# Side-chain substitutions in a minibinder against a Bacillus zinc ribbon protein

The target is a zinc ribbon domain-containing protein from Bacillus.

Target sequence: MEHYFCQSCGMPMTSELFGTEKDGGNSRDYCIYCYENGAYTHPDATLKDMIEICVPYIKEEGKTEAEARALLSRTLPYLKRWAAAQTEGGQGR

Starting minibinder sequence: SHRNLSREQRGPLMFKYHFELFKAVKTGDDDVIIKAAYDILDEAAKKFSAKTLEKLHEHLRKFVKKFPKVQAKLDARFKERKKEAEALDQ

A model of the two together, with the target as the first chain:
């Protein structure tokens, strides 16, 4: 059984939560809050911003704020959205 | 008991609400932030139990701690919406 996790915010995705591509098809990589019509809904959000936005979601799973922030700091950088940004180094000079 | 929402349903809404508030806070405009906070609490009171709404309020307060006018408005609106959520829980 495959599990889909948003590669921007890390949340598990059920079929109702898939984001959308330009052709209206479902994204397997990104959720509806992060990705719409083939693009990030908030392309200017930084990794640090995303960590803070996700803390309340992780706390719903029973973690303390400190545990949530630590978990997000270890996991979010490796998601496709954030890993690609790290690897490319911002591209511009 | 909780009104119809599992933990798996509540988590994504927590993310949505905080993302919306984050955007408003970046404007630095009290009126914009207050409107976003009101919209969040008004929707959440229809969907969340009073207990979950209280958790949401605690988290939202942290995002606006630099905005005392917003905090006061958020607290007042939460108090009203908590009563409504409590009535719906029954």
């Amino acid at each position: 059984m495959e599990h889909y996790f948003c590669q921007s915010c890390g949340m598990p995705m059920t079929s109702e939560l898939f984001g959308t591509e330009k052709d209206g098809g479902n994204s397997r990589d990104y959720c509806i809050y992060c990705y719409e019509n083939g693009a990030y809904t908030h392309p200017d959000a930084t990794l640090k911003d995303m960590i803070e936005i996700c803390v309340p979601y992780i706390k719903e799973e029973g973690k303390t704020e400190a545990e949530a922030r630590a978990l997000l700091s270890r996991t979010l950088p490796y998601l496709k959205r954030w890993a690609a940004a790290q690897t490319e180094g911002g591209q511009g000079r | 008991s909780h009104r119809n929402l599992s933990r798996e349903q509540r988590g994504p809404l927590m993310f949505k609400y905080h993302f919306e508030l984050f955007k408003a806070v970046k404007t630095g405009d009290d009126d914009v932030i207050i409107k976003a906070a009101y919209d969040i609490l008004d929707e959440a009171a229809k969907k969340f139990s009073a207990k979950t709404l209280e958790k949401l309020h605690e988290h939202l307060r942290k995002f606006v701690k630099k905005f005392p006018k917003v905090q006061a408005k958020l607290d007042a609106r939460f108090k009203e919406r908590k009563k409504e959520a409590e009535a719906l829980d029954q």

All structures and outcomes described here are computed rather than measured, with each variant judged by its predicted binding interface.

## Step 1. F63L

Introduced into the starting binder, F63L gives a predicted affinity that is severely compromised. Binder F63, in helix 3, only grazes target E52 and I53, yet with leucine in its place the binder can no longer be positioned reliably on the target. Such light contacts do not explain so large a loss. The ring may help support the binder's own helices at the interface. The starting design remains the running best.

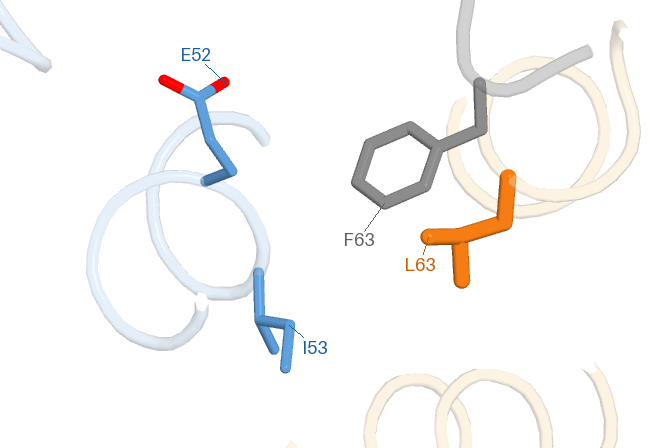
F63L beside target E52 and I53, with the old side chain in gray, the new one in orange and target residues in blue. The close-ups each come from a single predicted structure, whose polar contacts are dashed; the text goes by what most predictions agree on, which may be fewer bonds.

## Step 2. F15V

As far as binding the target goes, F15V is predicted to be detrimental. Binder F15 projects from helix 1 into a largely hydrophobic pocket formed by target C9, M11, Y33, C34, M50, I53 and C54. The valine variant yields no dependable model of the complex. Valine is also nonpolar, but is probably too short to fill the space the ring occupies. F15 stays.

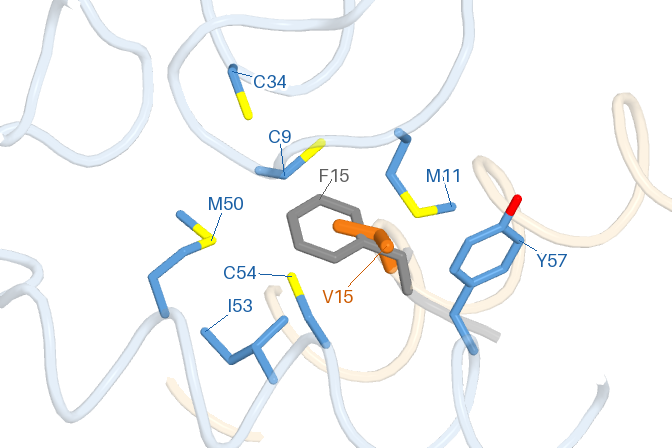
F15V among target C9, M11, C34, M50, I53, C54 and Y57.

## Step 3. F22L

For F22L, computed binding to the target is much lower. Binder F22, farther along helix 1, lies against target D49 and I53, and with leucine the binding arrangement becomes uncertain. Because leucine preserves hydrophobicity, the loss suggests that shape matters here: a flat ring may fit where a branched side chain cannot. The substitution is dropped.

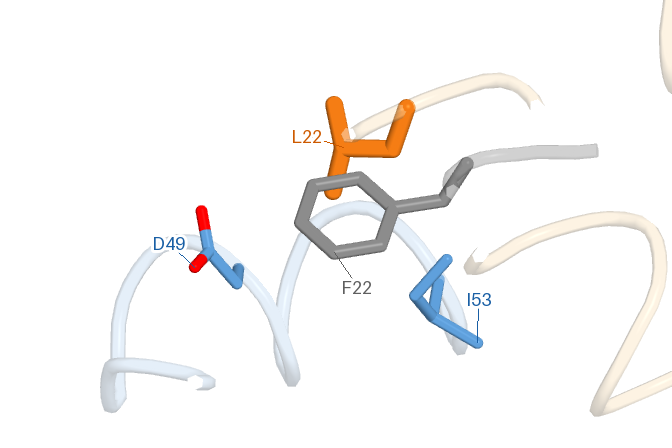
F22L with target D49 and I53.

## Step 4. T52N

With T52N, the modelled hold of the binder on the target is essentially unchanged. Neither threonine nor asparagine makes a lasting target contact from this helix 3 position, which probably explains the tolerance. Elsewhere, binder P12 loses its contact with target L17 at no evident cost. The starting design is still the running best.

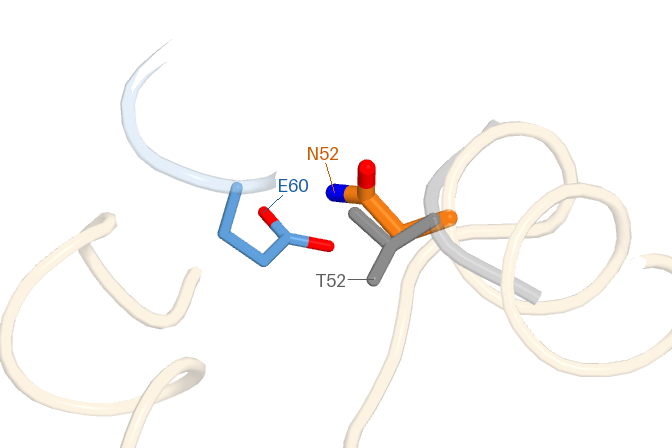
T52N shown with target E60.

## Step 5. H59I

Should the binder carry H59I, its affinity for the target is expected to fall steeply. Binder H59, in helix 3, rests against target P56 and K59, whereas the isoleucine variant has no trustworthy placement. Flat rings often pack well against proline, and a nonpolar, β-branched side chain may be a poor replacement in both shape and polarity. Histidine is retained.

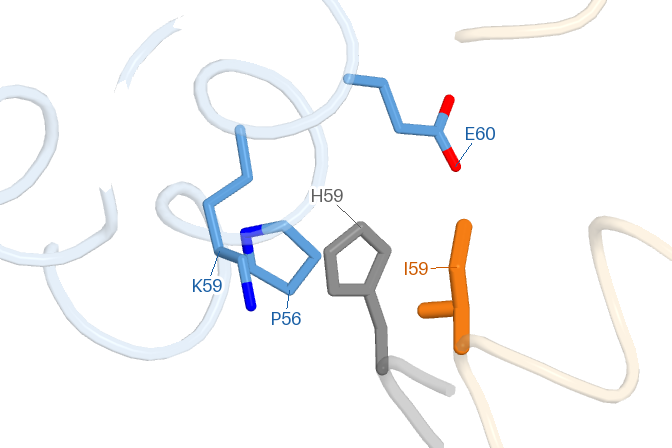
H59I beside target P56, K59 and E60.

## Step 6. G11W

The computed verdict on the G11W variant is strongly detrimental. Binder G11, in helix 1, just brushes target Y57, and with tryptophan no well-defined complex emerges. Having no side chain, glycine lets a helix approach its partner closely, so a bulky indole at this point probably obstructs that approach. Glycine is kept.

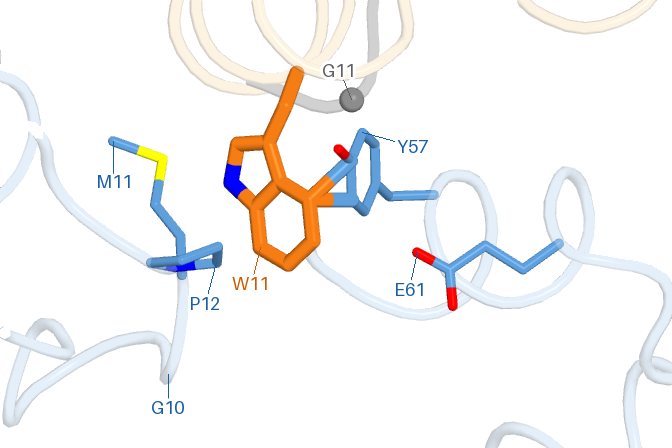
G11W with target G10, M11, P12, Y57 and E61.

## Step 7. K55R

Introduced into the binder, K55R gives a predicted affinity that is greatly improved. Lysine at this helix 3 position hardly reaches target E60, but arginine forms a salt bridge with it. The charge is the same, so the gain probably comes from geometry: arginine is longer, and its planar guanidinium group pairs well with a carboxylate. Binder P12 loses its packing against target L17. The K55R design becomes the running best.

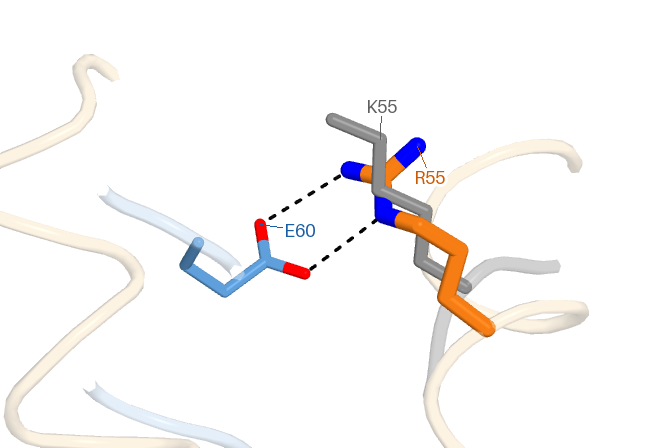
K55R beside target E60.

## Step 8. H59I

As far as predicted binding goes, H59I is highly detrimental in the K55R background as well. Binder H59 still lies against target P56 and K59 in the running best, and replacing it again leaves the complex poorly defined. The new salt bridge, one helical turn away, apparently cannot make up for the histidine. The running best is unchanged.

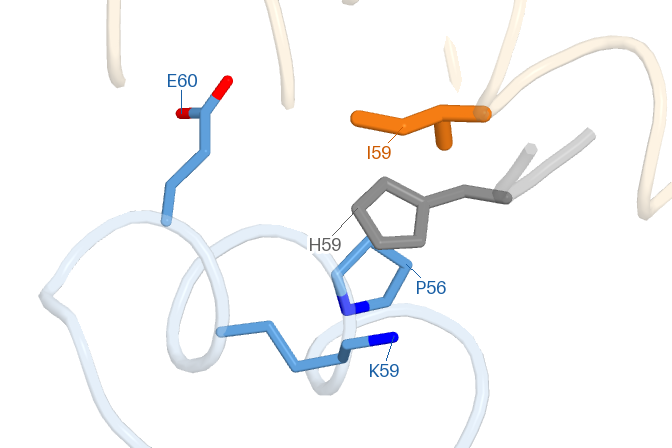
H59I with target P56, K59 and E60.

## Step 9. F15V

For F15V, modelled binding is lower than that of the running best. This time the variant's contacts can be read. Valine touches target M11 and Y57 but gives up the ring's contacts with C9, Y33, C34, M50, I53 and C54, consistent with an underfilled pocket. Binder P12 regains target L17, which does not offset the loss, and F15 is retained.

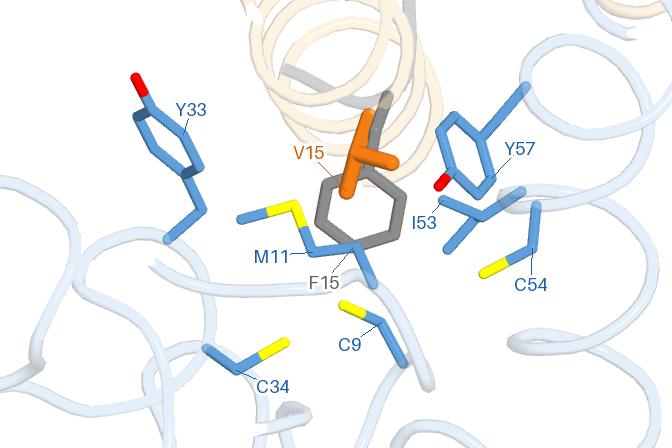
F15V among target C9, M11, Y33, C34, I53, C54 and Y57.

## Step 10. H18M

With H18M, the predicted hold on the target is about the same. Histidine and methionine both pack against target I53 and P56 from helix 1, although binder M14 loses its own contact with P56 in the variant. Covering this nonpolar patch seems to matter more than the particular chemistry of the imidazole. The substitution is not carried forward.

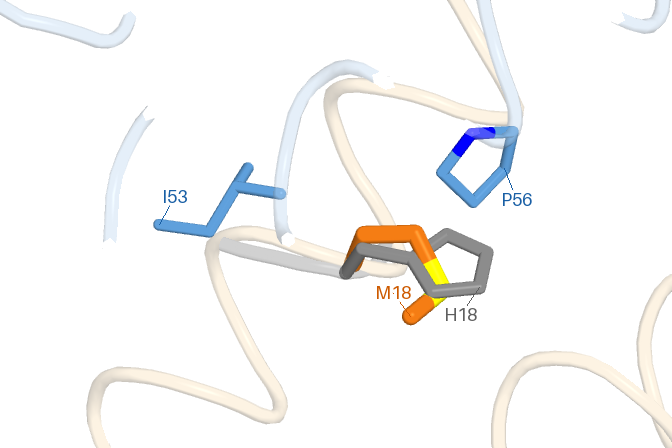
H18M beside target I53 and P56.

## Step 11. F22H

Should the binder carry F22H, its affinity is expected to hold roughly steady. In the running best, binder F22 contacts target H42, A45, D49 and I53. Histidine keeps the packing against D49 and I53 and forms hydrogen bonds to H42 and D49. Binder K26 also gains a salt bridge to target D49, while binder M14 loses target P56.

Set beside the leucine result, this suggests that position 22 needs a flat ring, which can be polar when partners are at hand. With no clear gain, F22 stays.

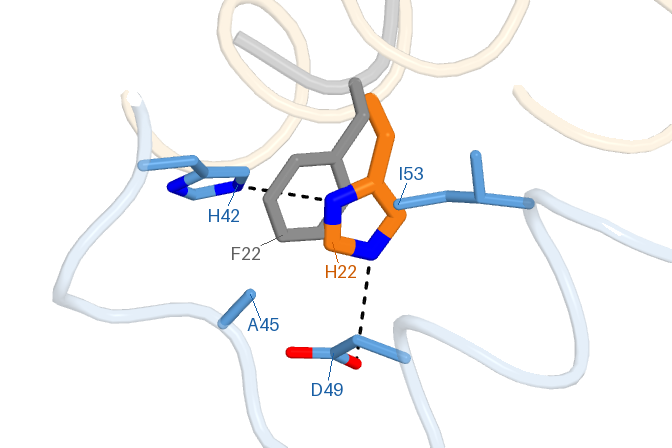
F22H among target H42, A45, D49 and I53.

## Step 12. R10H

For the R10H variant, the computed verdict is severely detrimental. Binder R10, in helix 1, packs against target E60 and forms a salt bridge with it. Histidine, shorter and mostly uncharged, makes no persistent target contact.

The losses spread, as binder R7, M14 and F22 lose their packing against target E61, P56 and A45, respectively. R10 may therefore help seat the whole helix. A new salt bridge from binder K26 to target D49 does not compensate, and arginine is kept.

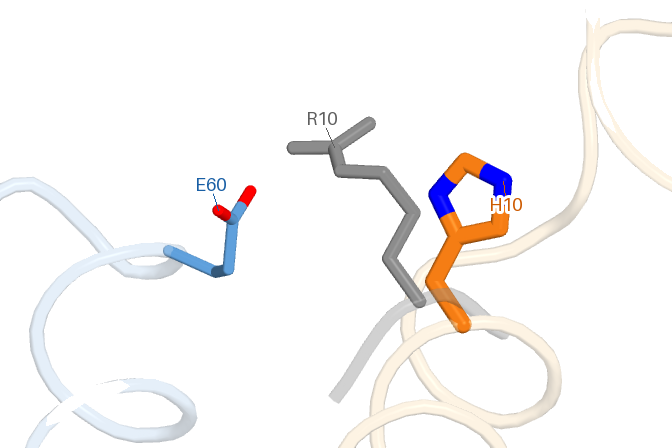
R10H shown with target E60.

## Step 13. F22L

Introduced into the running best, F22L gives a predicted affinity that is badly compromised, as it does in the starting design. Phenylalanine lies against target H42, A45, D49 and I53, while the leucine variant cannot be placed with any certainty. Since histidine is tolerated here, planarity looks more important than hydrophobicity. The substitution is set aside.

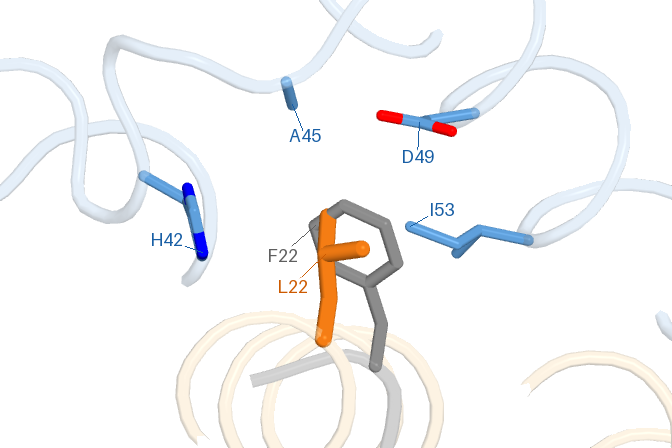
F22L among target H42, A45, D49 and I53.

## Step 14. F19M

As far as binding the target goes, F19M is predicted to be beneficial. Binder F19, in helix 1, touches target Y33, C34, H42, M50 and I53, of which methionine keeps only H42 and I53. The contacts alone thus do not explain the gain. A slimmer, more flexible side chain may settle more easily next to binder F15, a turn away. The running best now carries F19M+K55R.

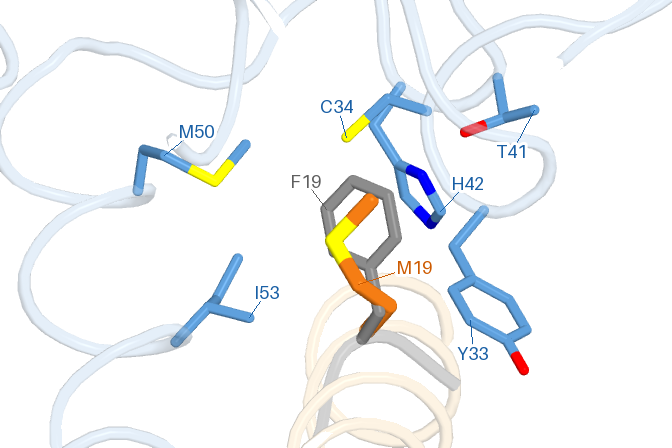
F19M with target Y33, C34, T41, H42, M50 and I53.

## Step 15. F15D

For F15D, computed binding is far lower. Binder F15 still fills the pocket around target C9, M11, Y33, C34, M50, I53 and C54, and the aspartate variant gives no reliable bound structure. Aspartate would both leave space empty and bring a charge into largely nonpolar surroundings. The cost of stripping water from that charge may explain why it fares worse than valine. F15 remains.

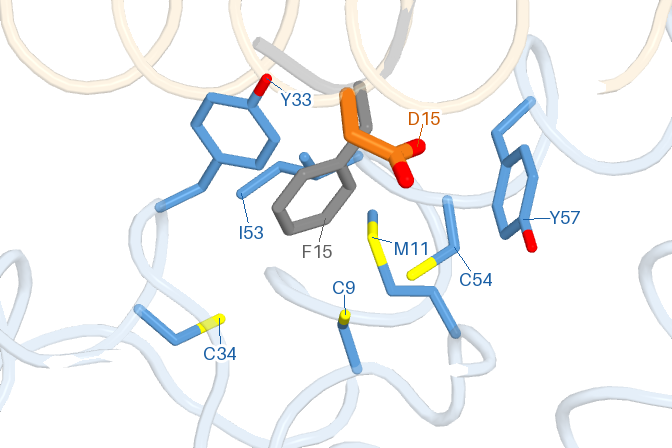
The F15D variant superimposed on the earlier design's bound position, with target C9, M11, Y33, C34, I53, C54 and Y57.

## Step 16. F15A

With F15A, the modelled hold on the target loosens. Alanine gives up the ring's extensive packing and makes only glancing contact with target I53 and Y57. Binder M19 picks up target C9, Y33 and C34, apparently covering part of the vacated pocket. That adjustment and the absence of a charge may keep the loss smaller than with aspartate. The running best keeps phenylalanine.

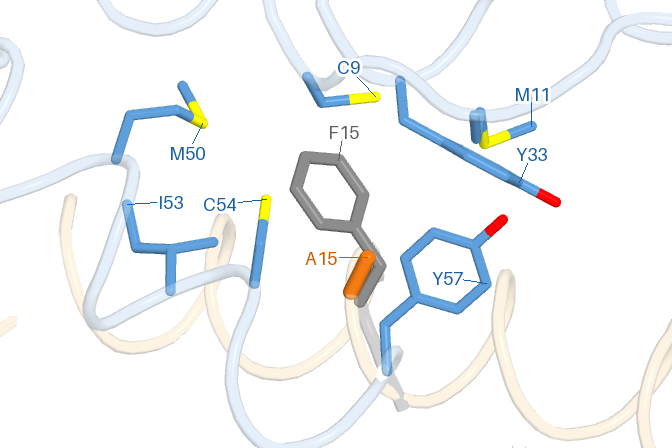
F15A among target C9, M11, Y33, M50, I53, C54 and Y57.

## Step 17. P12Q

Should the binder carry P12Q, its affinity is expected to rise. In the running best, binder P12 in helix 1 only skims target M11, Y33 and Y57, whereas glutamine packs against M11 and L17. Its longer side chain probably reaches this nonpolar surface more easily, and restoring a backbone NH may also suit the helix. P12Q joins the running best.

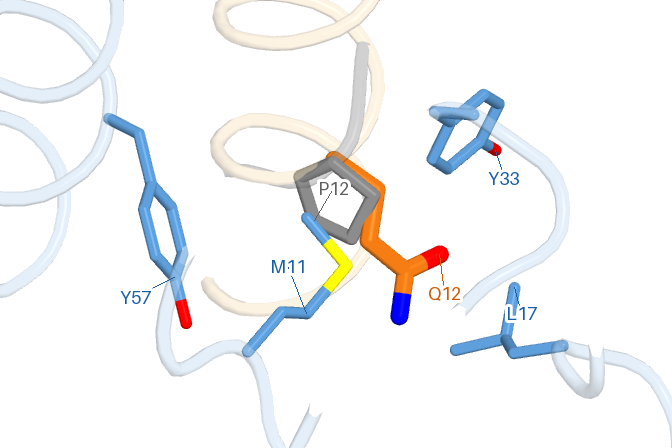
P12Q with target M11, L17, Y33 and Y57.

## Step 18. F63Y

The computed verdict on the F63Y variant is detrimental. Binder F63 now packs against target E52 and I53. Tyrosine keeps the packing against I53 and hydrogen-bonds to the backbone of both residues, but binder H18 loses its contact with target I53. Accommodating and desolvating the hydroxyl may cost more than the hydrogen bonds return. Taken with F63L, this points to a preference for a plain aromatic ring, and F63 stays.

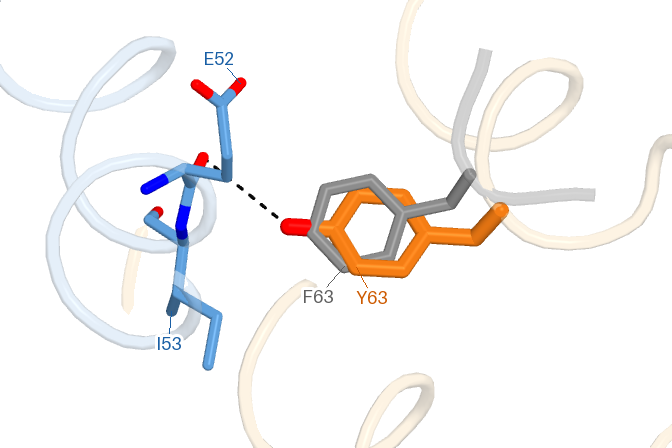
F63Y beside target E52 and I53.

## The resulting design

The best design overall carries P12Q+F19M+K55R. Its predicted binding is far better than that of the starting design, and its interface is modelled with confidence.

Final sequence: SHRNLSREQRGQLMFKYHMELFKAVKTGDDDVIIKAAYDILDEAAKKFSAKTLERLHEHLRKFVKKFPKVQAKLDARFKERKKEAEALDQ

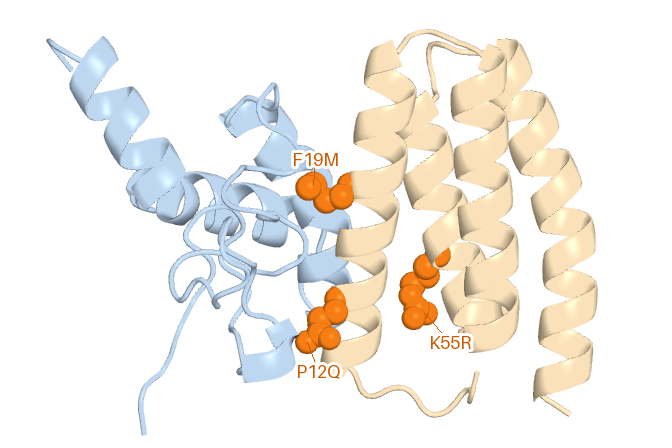
The final complex, with the target in pale blue, the binder in pale orange and the side chains of P12Q+F19M+K55R as orange spheres.

## What this target wants from a binder

The predictions favor a hydrophobic center presented by binder helix 1. Phenylalanine at position 15 fills the target pocket around C9, M11, C34 and I53, and flexible methionine does better than phenylalanine at position 19. Position 22 calls for a flat ring, either phenylalanine or histidine, against target D49 and I53. Position 18 accepts histidine or methionine, and glutamine is preferred to proline at position 12, beside target M11 and L17.

Next to this center, the predictions favor arginine at binder positions 10 and 55, both paired with target E60. Helix 3 also does best with H59 against target P56 and K59, and with F63 against target E52 and I53.

The changes to avoid in the binder, on these predictions, are a small or charged residue at 15, a bulky one in place of G11, histidine in place of R10, and branched aliphatic replacements for the rings at 22, 59 and 63. Tyrosine at 63 is also disfavored despite its hydrogen bonds, which suggests that an added polar contact is of little value here if it disturbs the packing around it.